# Mutational Analysis of a Nanobody Designed Against an Archaeal PIN Domain-Containing Protein

The target is a PIN domain-containing protein from Archaea.

Target sequence: MEEILYDTNILIDLLKQNTENIKGYTTALNIVEYPKILKIKQLNIIYPTPRDYKTAITISKNLYKKGKPVPAIDIITAAIAINRKLTLLTKNIHFKYIKEVEEKLQLKLIKHSFSIKPS

Starting nanobody, numbered sequentially along the chain: QVQLQESGGGLVQAGGSLRLSCAVSGSGFLIPAYDWYRQAPGKQRELVASLYLDGSTNYADSVKGRFTITRDNAKNTVYLQMNSLKPEDTAVYYCHALGVSLNPSLKDEEYWGQGTQVTVSS

This is the structural model for those sequences.
Amino acid sequence: MEEILYDTNILIDLLKQNTENIKGYTTALNIVEYPKILKIKQLNIIYPTPRDYKTAITISKNLYKKGKPVPAIDIITAAIAINRKLTLLTKNIHFKYIKEVEEKLQLKLIKHSFSIKPS
Amino acid sequence: QVQLQESGGGLVQAGGSLRLSCAVSGSGFLIPAYDWYRQAPGKQRELVASLYLDGSTNYADSVKGRFTITRDNAKNTVYLQMNSLKPEDTAVYYCHALGVSLNPSLKDEEYWGQGTQVTVSS
């Protein structure tokens, strides 16, 4: 079974859609960011480990070399996804920059593309 | 899988009003936005209105101030309130959504309703 790590912006959208029974993972950091996530009862909560921070520091070093710094919470989220081989579902473009320096990140980036323009 | 079903179309005199409904059913998807499109005979399908999950909206210039898109979460239904209707609003109106799959092995899919006819007489 393929497993999803939900970023905060996706969980906010799911709550707005009244979808409160989903399978998958989120991080304790995402819950700190948006405590209303706790309304989603079936989510598994991942707490960062020392290994996750080690992976995140490596990613951060590589982002600095490329001149593309991103917020620490996003880097740690990506590190968790990588270390547990989860697919990260997010709207946040910062994860595209992370994937450029860490190809192991399995990323599903949702774009705000709407409709086919009139032909 | 998501299903969209429109209703509320019909004949109306110019200056009148109609409210279109789009009933939404199905599961396993996140739907970031709902859209209404329309297509007049011999013309290209055009975007009329969009409603995003954050409540923001976008309207075609030709309908701004006259049309309002809303959603009732309890009924899982999207509406298009059409006021001050003009003969040029005559078209088939379509409900549309992009479904983002919550299963990473499945592709995102576009969903269209069957359409509902709106005819505005002089």

All structures and outcomes here are model predictions, and experiments might show different effects on binding.

## 1. L102G and L106F

The design carrying L102G and L106F scores below the parent sequence, which is the starting nanobody. Both mutations lie in CDR3, where one leucine loses its side chain and another becomes aromatic. Neither sequence has a reliably predicted position on the target, so contacts cannot explain the difference.

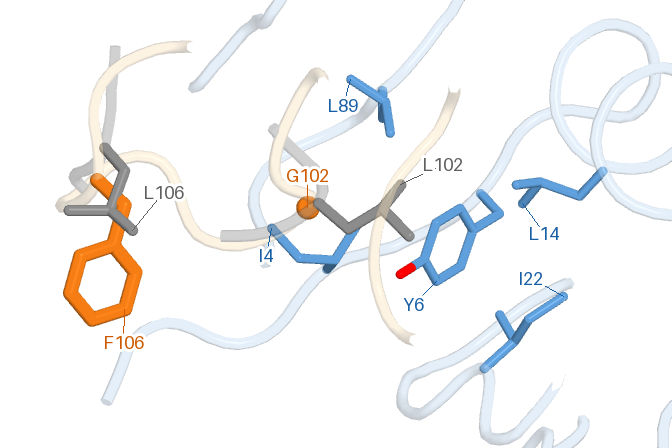
L102G and L106F with target Ile4, Tyr6, Leu14, Ile22 and Leu89; in the close-ups, old side chains are gray, new ones orange and target residues blue. Dashes in these pictures mark polar contacts in a single prediction; the text goes by what most predictions agree on, which may be fewer bonds.

## 2. I31P and L53N

Combining I31P in CDR1 with L53N in CDR2 also scores below the parent sequence. Proline restricts the backbone, and asparagine puts a polar amide in place of a hydrocarbon. The binding mode remains uncertain, and both mutations are dropped.

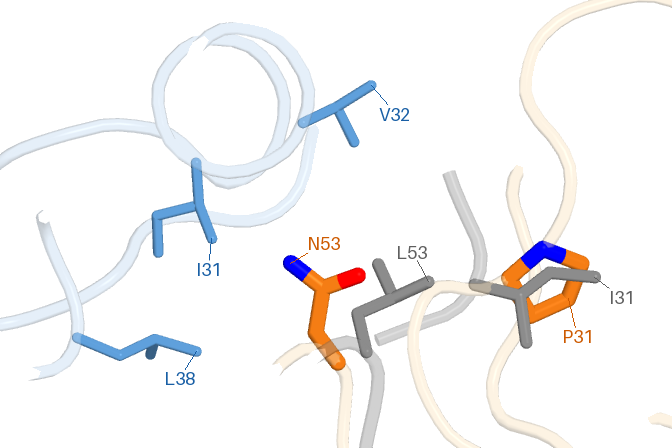
L53N and I31P with target Ile31, Val32 and Leu38, the old binder superposed on the new pose.

## 3. L30N, L53V, L98K and L102R

With L30N, L53V, L98K and L102R, the design again scores below its parent. Four leucines across the three CDRs give way to an amide, a smaller hydrophobe and two positive charges. No dependable complex emerges to show which change matters.

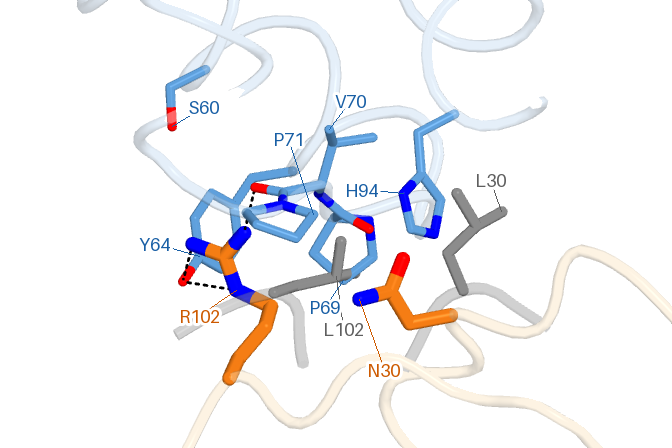
L102R and L30N with target Ser60, Tyr64, Pro69, Val70, Pro71 and His94, the old binder superposed on the new pose.

## 4. D35Y, Y52L, L102G and L106E

The mutations D35Y, Y52L, L102G and L106E together score below the parent sequence. CDR1 trades an acid for a ring, CDR2 loses a ring, and CDR3 loses two leucines. The model still cannot place the nanobody with confidence.

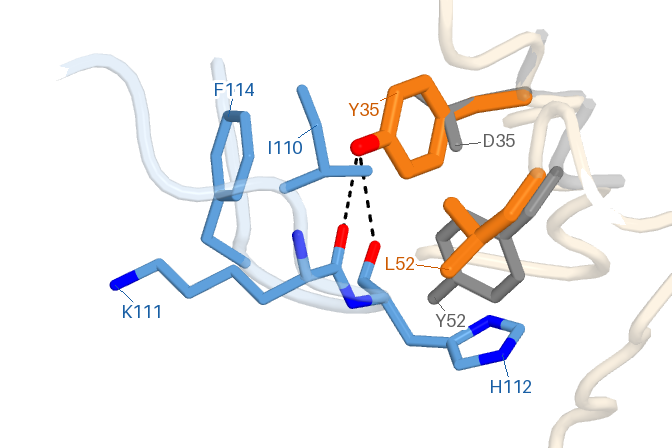
Y52L and D35Y with target Ile110, Lys111, His112 and Phe114, the old binder superposed on the new pose.

## 5. I31S and D108Q

Pairing I31S with D108Q gives a design that scores below the parent. The first makes a CDR1 residue small and polar, and the second removes a negative charge from CDR3. There are no trustworthy contacts to interpret.

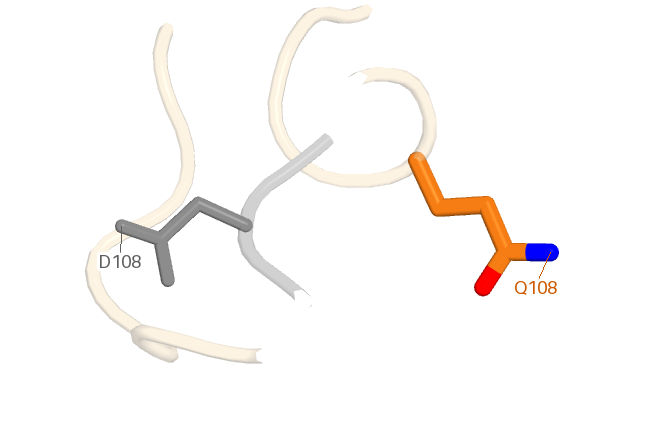
D108Q, the old binder superposed on the new pose, with no target residue near enough to draw.

## 6. L30P and S101R

L30P and S101R likewise score below the parent sequence. A proline constrains CDR1 and a long, basic side chain enters CDR3, but the nanobody's placement stays unresolved.

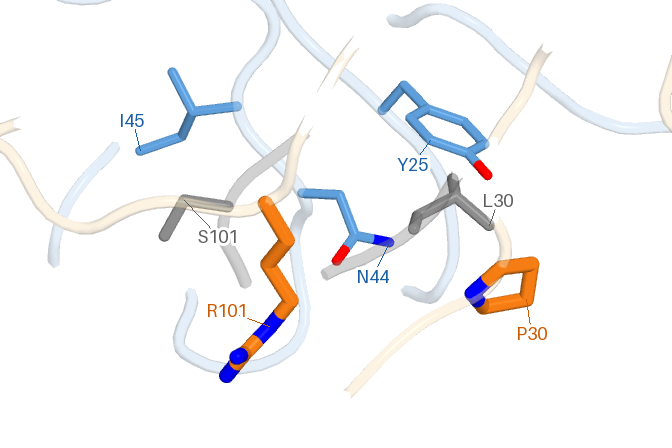
L30P and S101R with target Tyr25, Asn44 and Ile45, the old binder superposed on the new pose.

## 7. L53I and L102Q

The design with L53I and L102Q scores below its parent. The CDR2 mutation only moves a branch in the side chain, whereas the CDR3 mutation adds polarity. Without a credible pose, the cause is unknown.

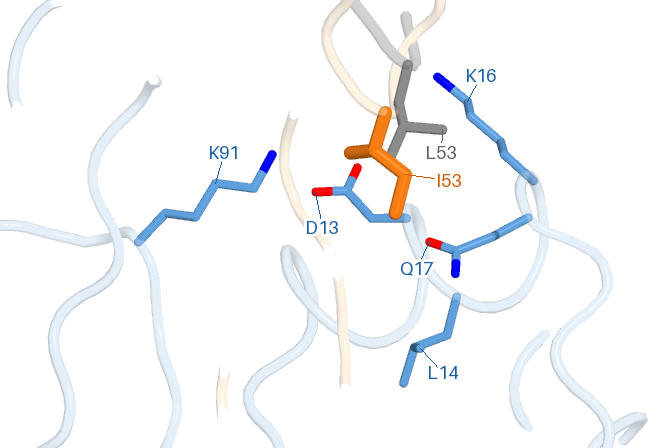
L53I with target Asp13, Leu14, Lys16, Gln17 and Lys91.

## 8. I31P and Y52R

When I31P is joined by Y52R, which swaps a CDR2 ring for a positive charge, the design scores below the parent sequence. The docking is again uncertain, and the starting nanobody is retained.

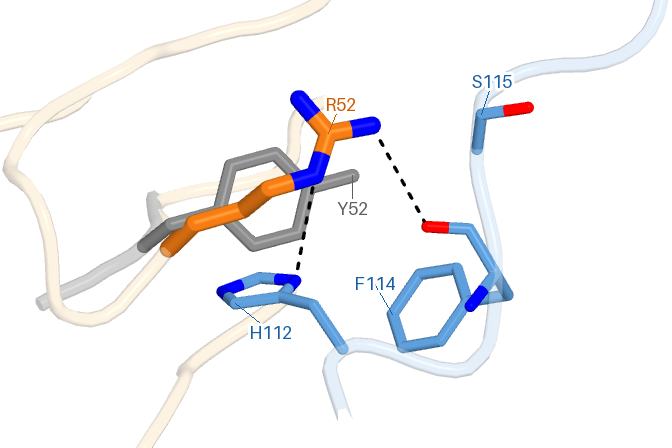
Y52R with target His112, Phe114 and Ser115, the old binder superposed on the new pose.

## 9. P32L and D108E

The combination of P32L and D108E scores far above the parent sequence, and the nanobody now has a well-defined modelled position. In CDR3, binder Glu108 forms a salt bridge with Lys108 on a target strand. In CDR1, binder Leu32 lightly brushes target Ile110.

Glutamate is one methylene longer than aspartate and may reach the lysine more easily, while removing proline may let CDR1 adopt a more suitable shape. The two effects cannot be separated. This design becomes the parent sequence.

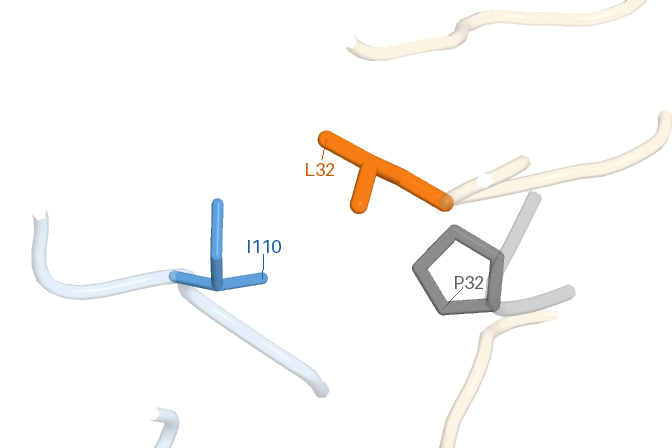
P32L with target Ile110.

## 10. S50A and L53N

Introducing S50A and L53N into CDR2 gives a design that scores far below the new parent. Binder Ser50 grazes target Lys117, whereas Ala50 makes no lasting contact. Binder Leu53 rests against target Asp13 and His112, and Asn53 exchanges this packing for a hydrogen bond to Asp13.

Elsewhere, binder Phe29 gains a backbone hydrogen bond to target Gln17, but binder Ile31 and Tyr52 stop packing against Gln17 and Phe114, respectively. The new hydrogen bonds seemingly do not repay the lost packing, and the mutations are discarded.

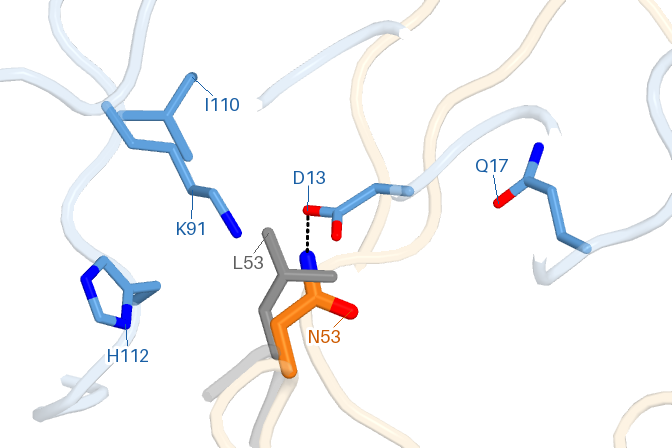
L53N with target Asp13, Gln17, Lys91, Ile110 and His112.

## 11. I31F and Y52F

The design with I31F and Y52F scores about level with the parent sequence, which is kept. Like the isoleucine it replaces, binder Phe31 packs against target Gln17 and retains a backbone hydrogen bond to it.

In CDR2, Phe52 lacks the tyrosine's hydrogen bond to the backbone of target Phe114. It still lies against that residue, and exchanges contact with target Lys117 for Ser113 and Ile116. The hydroxyl therefore appears dispensable in this combination.

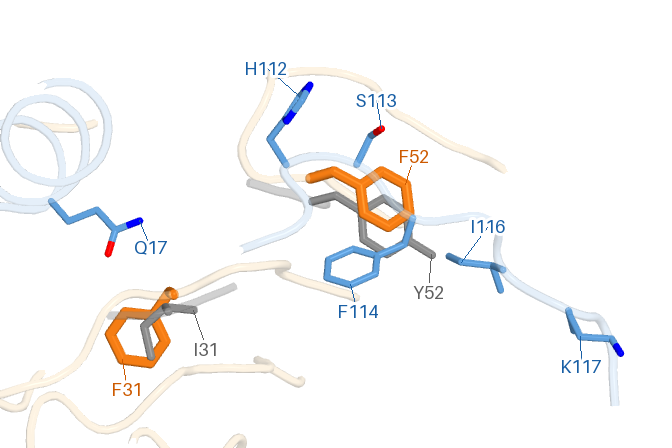
Y52F and I31F with target Gln17, His112, Ser113, Phe114, Ile116 and Lys117.

## 12. Y34A, L53Y, S56D and N58L

Together, Y34A, L53Y, S56D and N58L score far below the parent. Binder positions 34 and 58 lose their faint contacts with target Gln17 and Ile116, respectively. Tyr53 only skims target Asp13, Lys91 and His112, where leucine sat firmly against Asp13 and His112, and binder Asp54 also loses its packing on His112.

Binder Asp56 does gain a hydrogen bond to target Ser113 and packing against Phe114. The bulky ring at 53 may unsettle CDR2 enough to outweigh this, although any of the four mutations could contribute. None is retained.

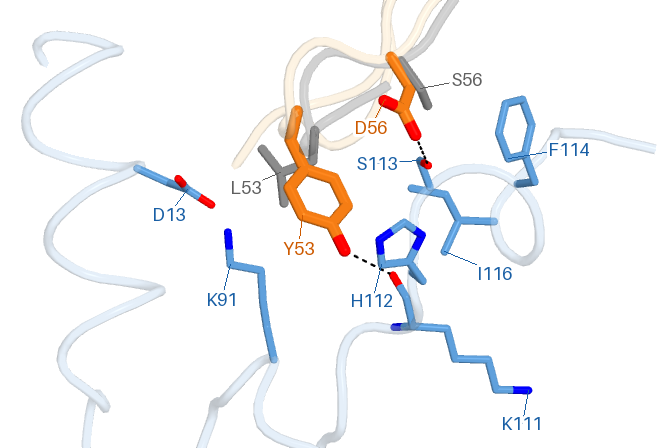
L53Y and S56D with target Asp13, Lys91, Lys111, His112, Ser113, Phe114 and Ile116.

## 13. D54N and L106K

D54N with L106K scores far below the parent sequence, and the model no longer finds a reliable pose. In the parent, Asp54 of CDR2 packs against target His112, shares a backbone-to-backbone hydrogen bond with it, and hydrogen-bonds to Ser113. Leu106 of CDR3 lies on the target strand residues Ile4, Leu89 and Lys108.

A lysine at 106 would bring a positive charge onto a largely hydrophobic patch, beside another lysine. This is a plausible cause, but the loss of the charge at 54 may also matter. The parent is unchanged.

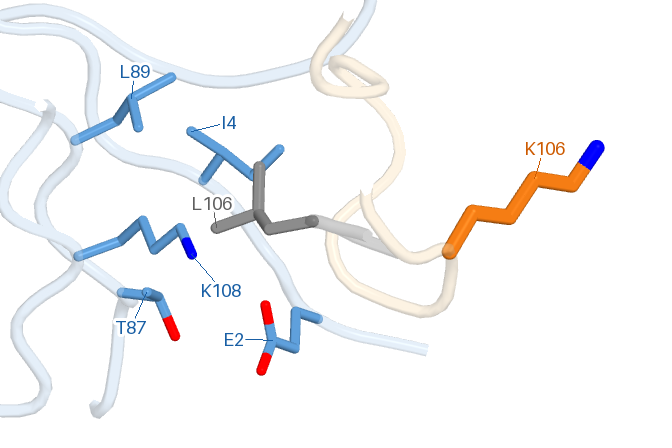
L106K with target Glu2, Ile4, Thr87, Leu89 and Lys108, the variant superposed on the earlier design's pose.

## 14. L53I and V100L

The design carrying L53I and V100L scores above its parent and replaces it. Binder Ile53 keeps the packing against target Asp13, though not against His112. In CDR3, Val100 only grazes target Ile110, whereas the longer Leu100 settles against Leu89. Binder Pro104 also gains a backbone-to-backbone hydrogen bond with target Glu2.

Fuller coverage of the hydrophobic strand surface is a reasonable explanation, although neither mutation is tested alone. L53I also appears in design 7, with a different partner and parent, so its value may depend on context.

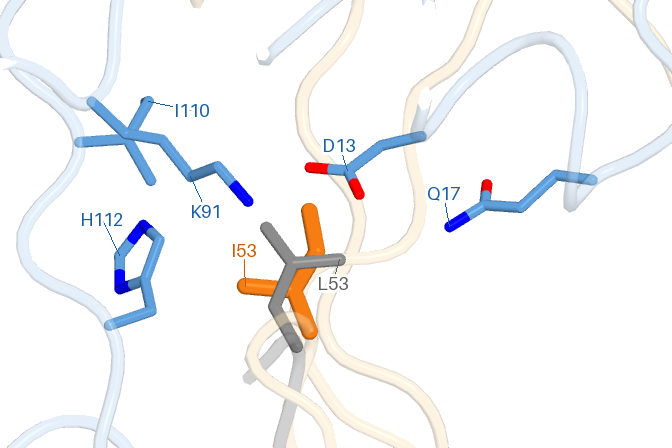
L53I with target Asp13, Gln17, Lys91, Ile110 and His112.

## 15. L32N and N58K

With L32N and N58K, the design scores far below the parent sequence and is set aside. Binder Leu32 lightly touches target Ile110, while Asn32 instead grazes Ser113 and Phe114. Position 58 has no persistent contact as either asparagine or lysine.

Binder Ile31 and the framework residue Asn73 lose their packing against target Gln17 and Lys16, respectively. Binder Phe29 gains a backbone hydrogen bond to Gln17, and Leu100 gains packing on target Ile110. The shift around Gln17 resembles that in design 10, suggesting that Leu32 helps to seat CDR1, though an effect of Lys58 cannot be excluded.

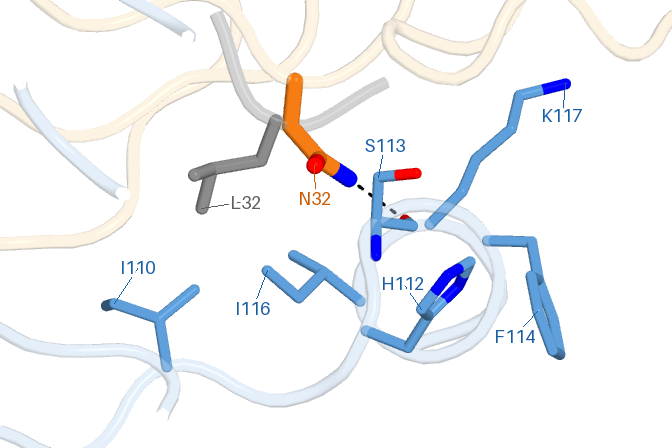
L32N with target Ile110, His112, Ser113, Phe114, Ile116 and Lys117.

## 16. Y52D, S56N, G99A and S105G

The set Y52D, S56N, G99A and S105G scores above the parent sequence and is carried forward. Binder Asp52 loses the tyrosine's contact with target Ser113 but stays against Phe114. Asn56 now packs on that ring, which Ser56 did not, and so does binder Ser50. Binder Asp54 gains a salt bridge with target Lys91, while also approaching the like-charged Asp13.

In CDR3, Ala99 has no stable target contact, like the glycine before it, and Gly105 just reaches target Glu2. Binder Pro104 loses its packing on target Met1 and its backbone hydrogen bond with Glu2. The gain may come from smaller CDR2 residues closing around Phe114 and from the new salt bridge, but no single mutation can be credited.

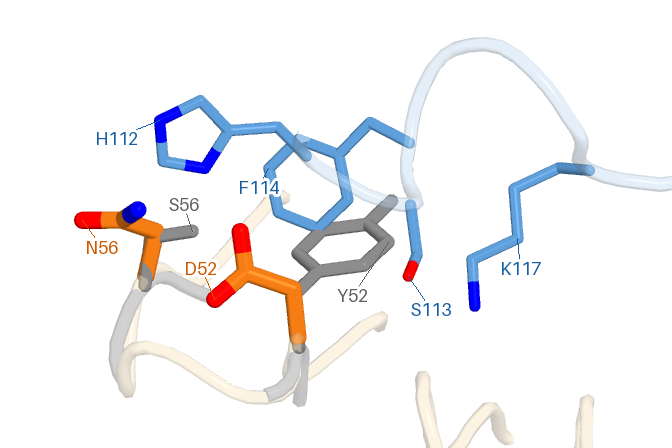
Y52D and S56N with target His112, Ser113, Phe114 and Lys117.

## 17. N58D and L98K

N58D and L98K leave the design scoring about the same as its parent, and are not adopted. Binder Asn58 packs against target Phe114, whereas Asp58 lies against Ile116. Position 98 makes no lasting target contact with either side chain. Binder Asn56, Asn76 and Leu102 lose packing against target Phe114, Asn18 and Ile22, respectively, so the contacts do not explain the unchanged outcome.

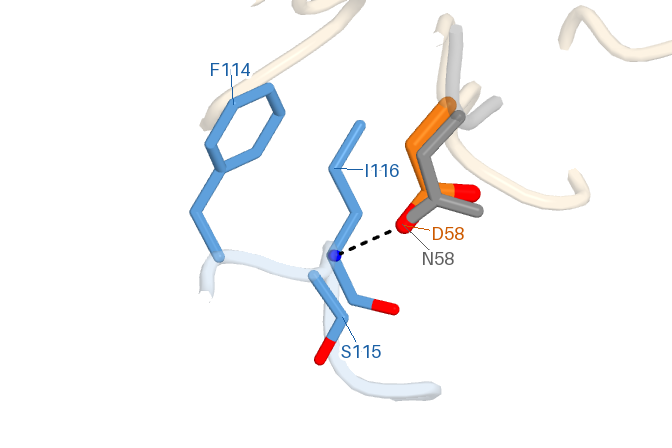
N58D with target Phe114, Ser115 and Ile116.

## The resulting nanobody

Design 16 is the best overall. It scores far above the starting nanobody and has a confidently predicted interface. It carries P32L, Y52D, L53I, S56N, G99A, V100L, S105G and D108E.

Final sequence: QVQLQESGGGLVQAGGSLRLSCAVSGSGFLILAYDWYRQAPGKQRELVASLDIDGNTNYADSVKGRFTITRDNAKNTVYLQMNSLKPEDTAVYYCHALALSLNPGLKEEEYWGQGTQVTVSS

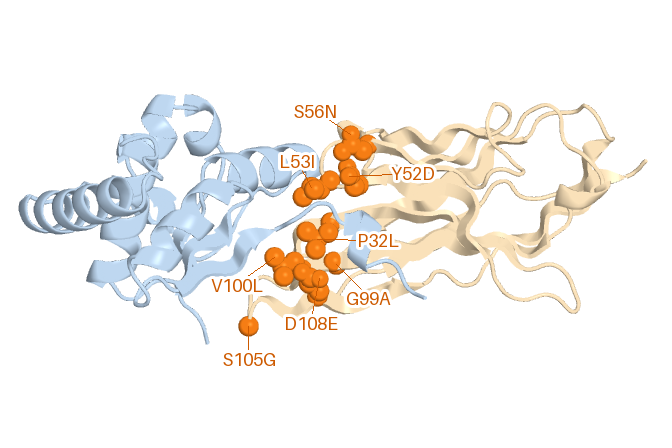
The final complex, with the target in pale blue, the binder in pale orange and side chains that differ from the start as orange spheres.

## What the target wants from a binder

The predictions favor aliphatic side chains over the target's strands and adjoining helix. Binder Leu100 and Leu106 share target Leu89, and Leu106 also covers Ile4, Thr87 and Lys108. Binder Leu102 meets target Tyr6, Leu14 and Ile22, Leu30 meets Ile10, Asp13 and Leu14, and Leu32 meets Ile110. Position 31 accepts isoleucine or phenylalanine against target Gln17, while position 53 appears to suit leucine or isoleucine against Asp13.

Polar residues complete the modelled interface. Binder Glu108 and Asp54 pair with target Lys108 and Lys91, respectively, and Asp54 also hydrogen-bonds to His112. Compact side chains at binder positions 50, 52, 56 and 58 surround target Phe114, and framework Asn73 and Asn76 hydrogen-bond to target Asn18.

The predictions disfavor designs with asparagine at binder position 32, asparagine or tyrosine at 53, or lysine at 106 together with a neutralized 54. These warnings all come from combined mutations, so they are tentative for any one residue. More generally, they argue against trading established packing for an extra hydrogen bond.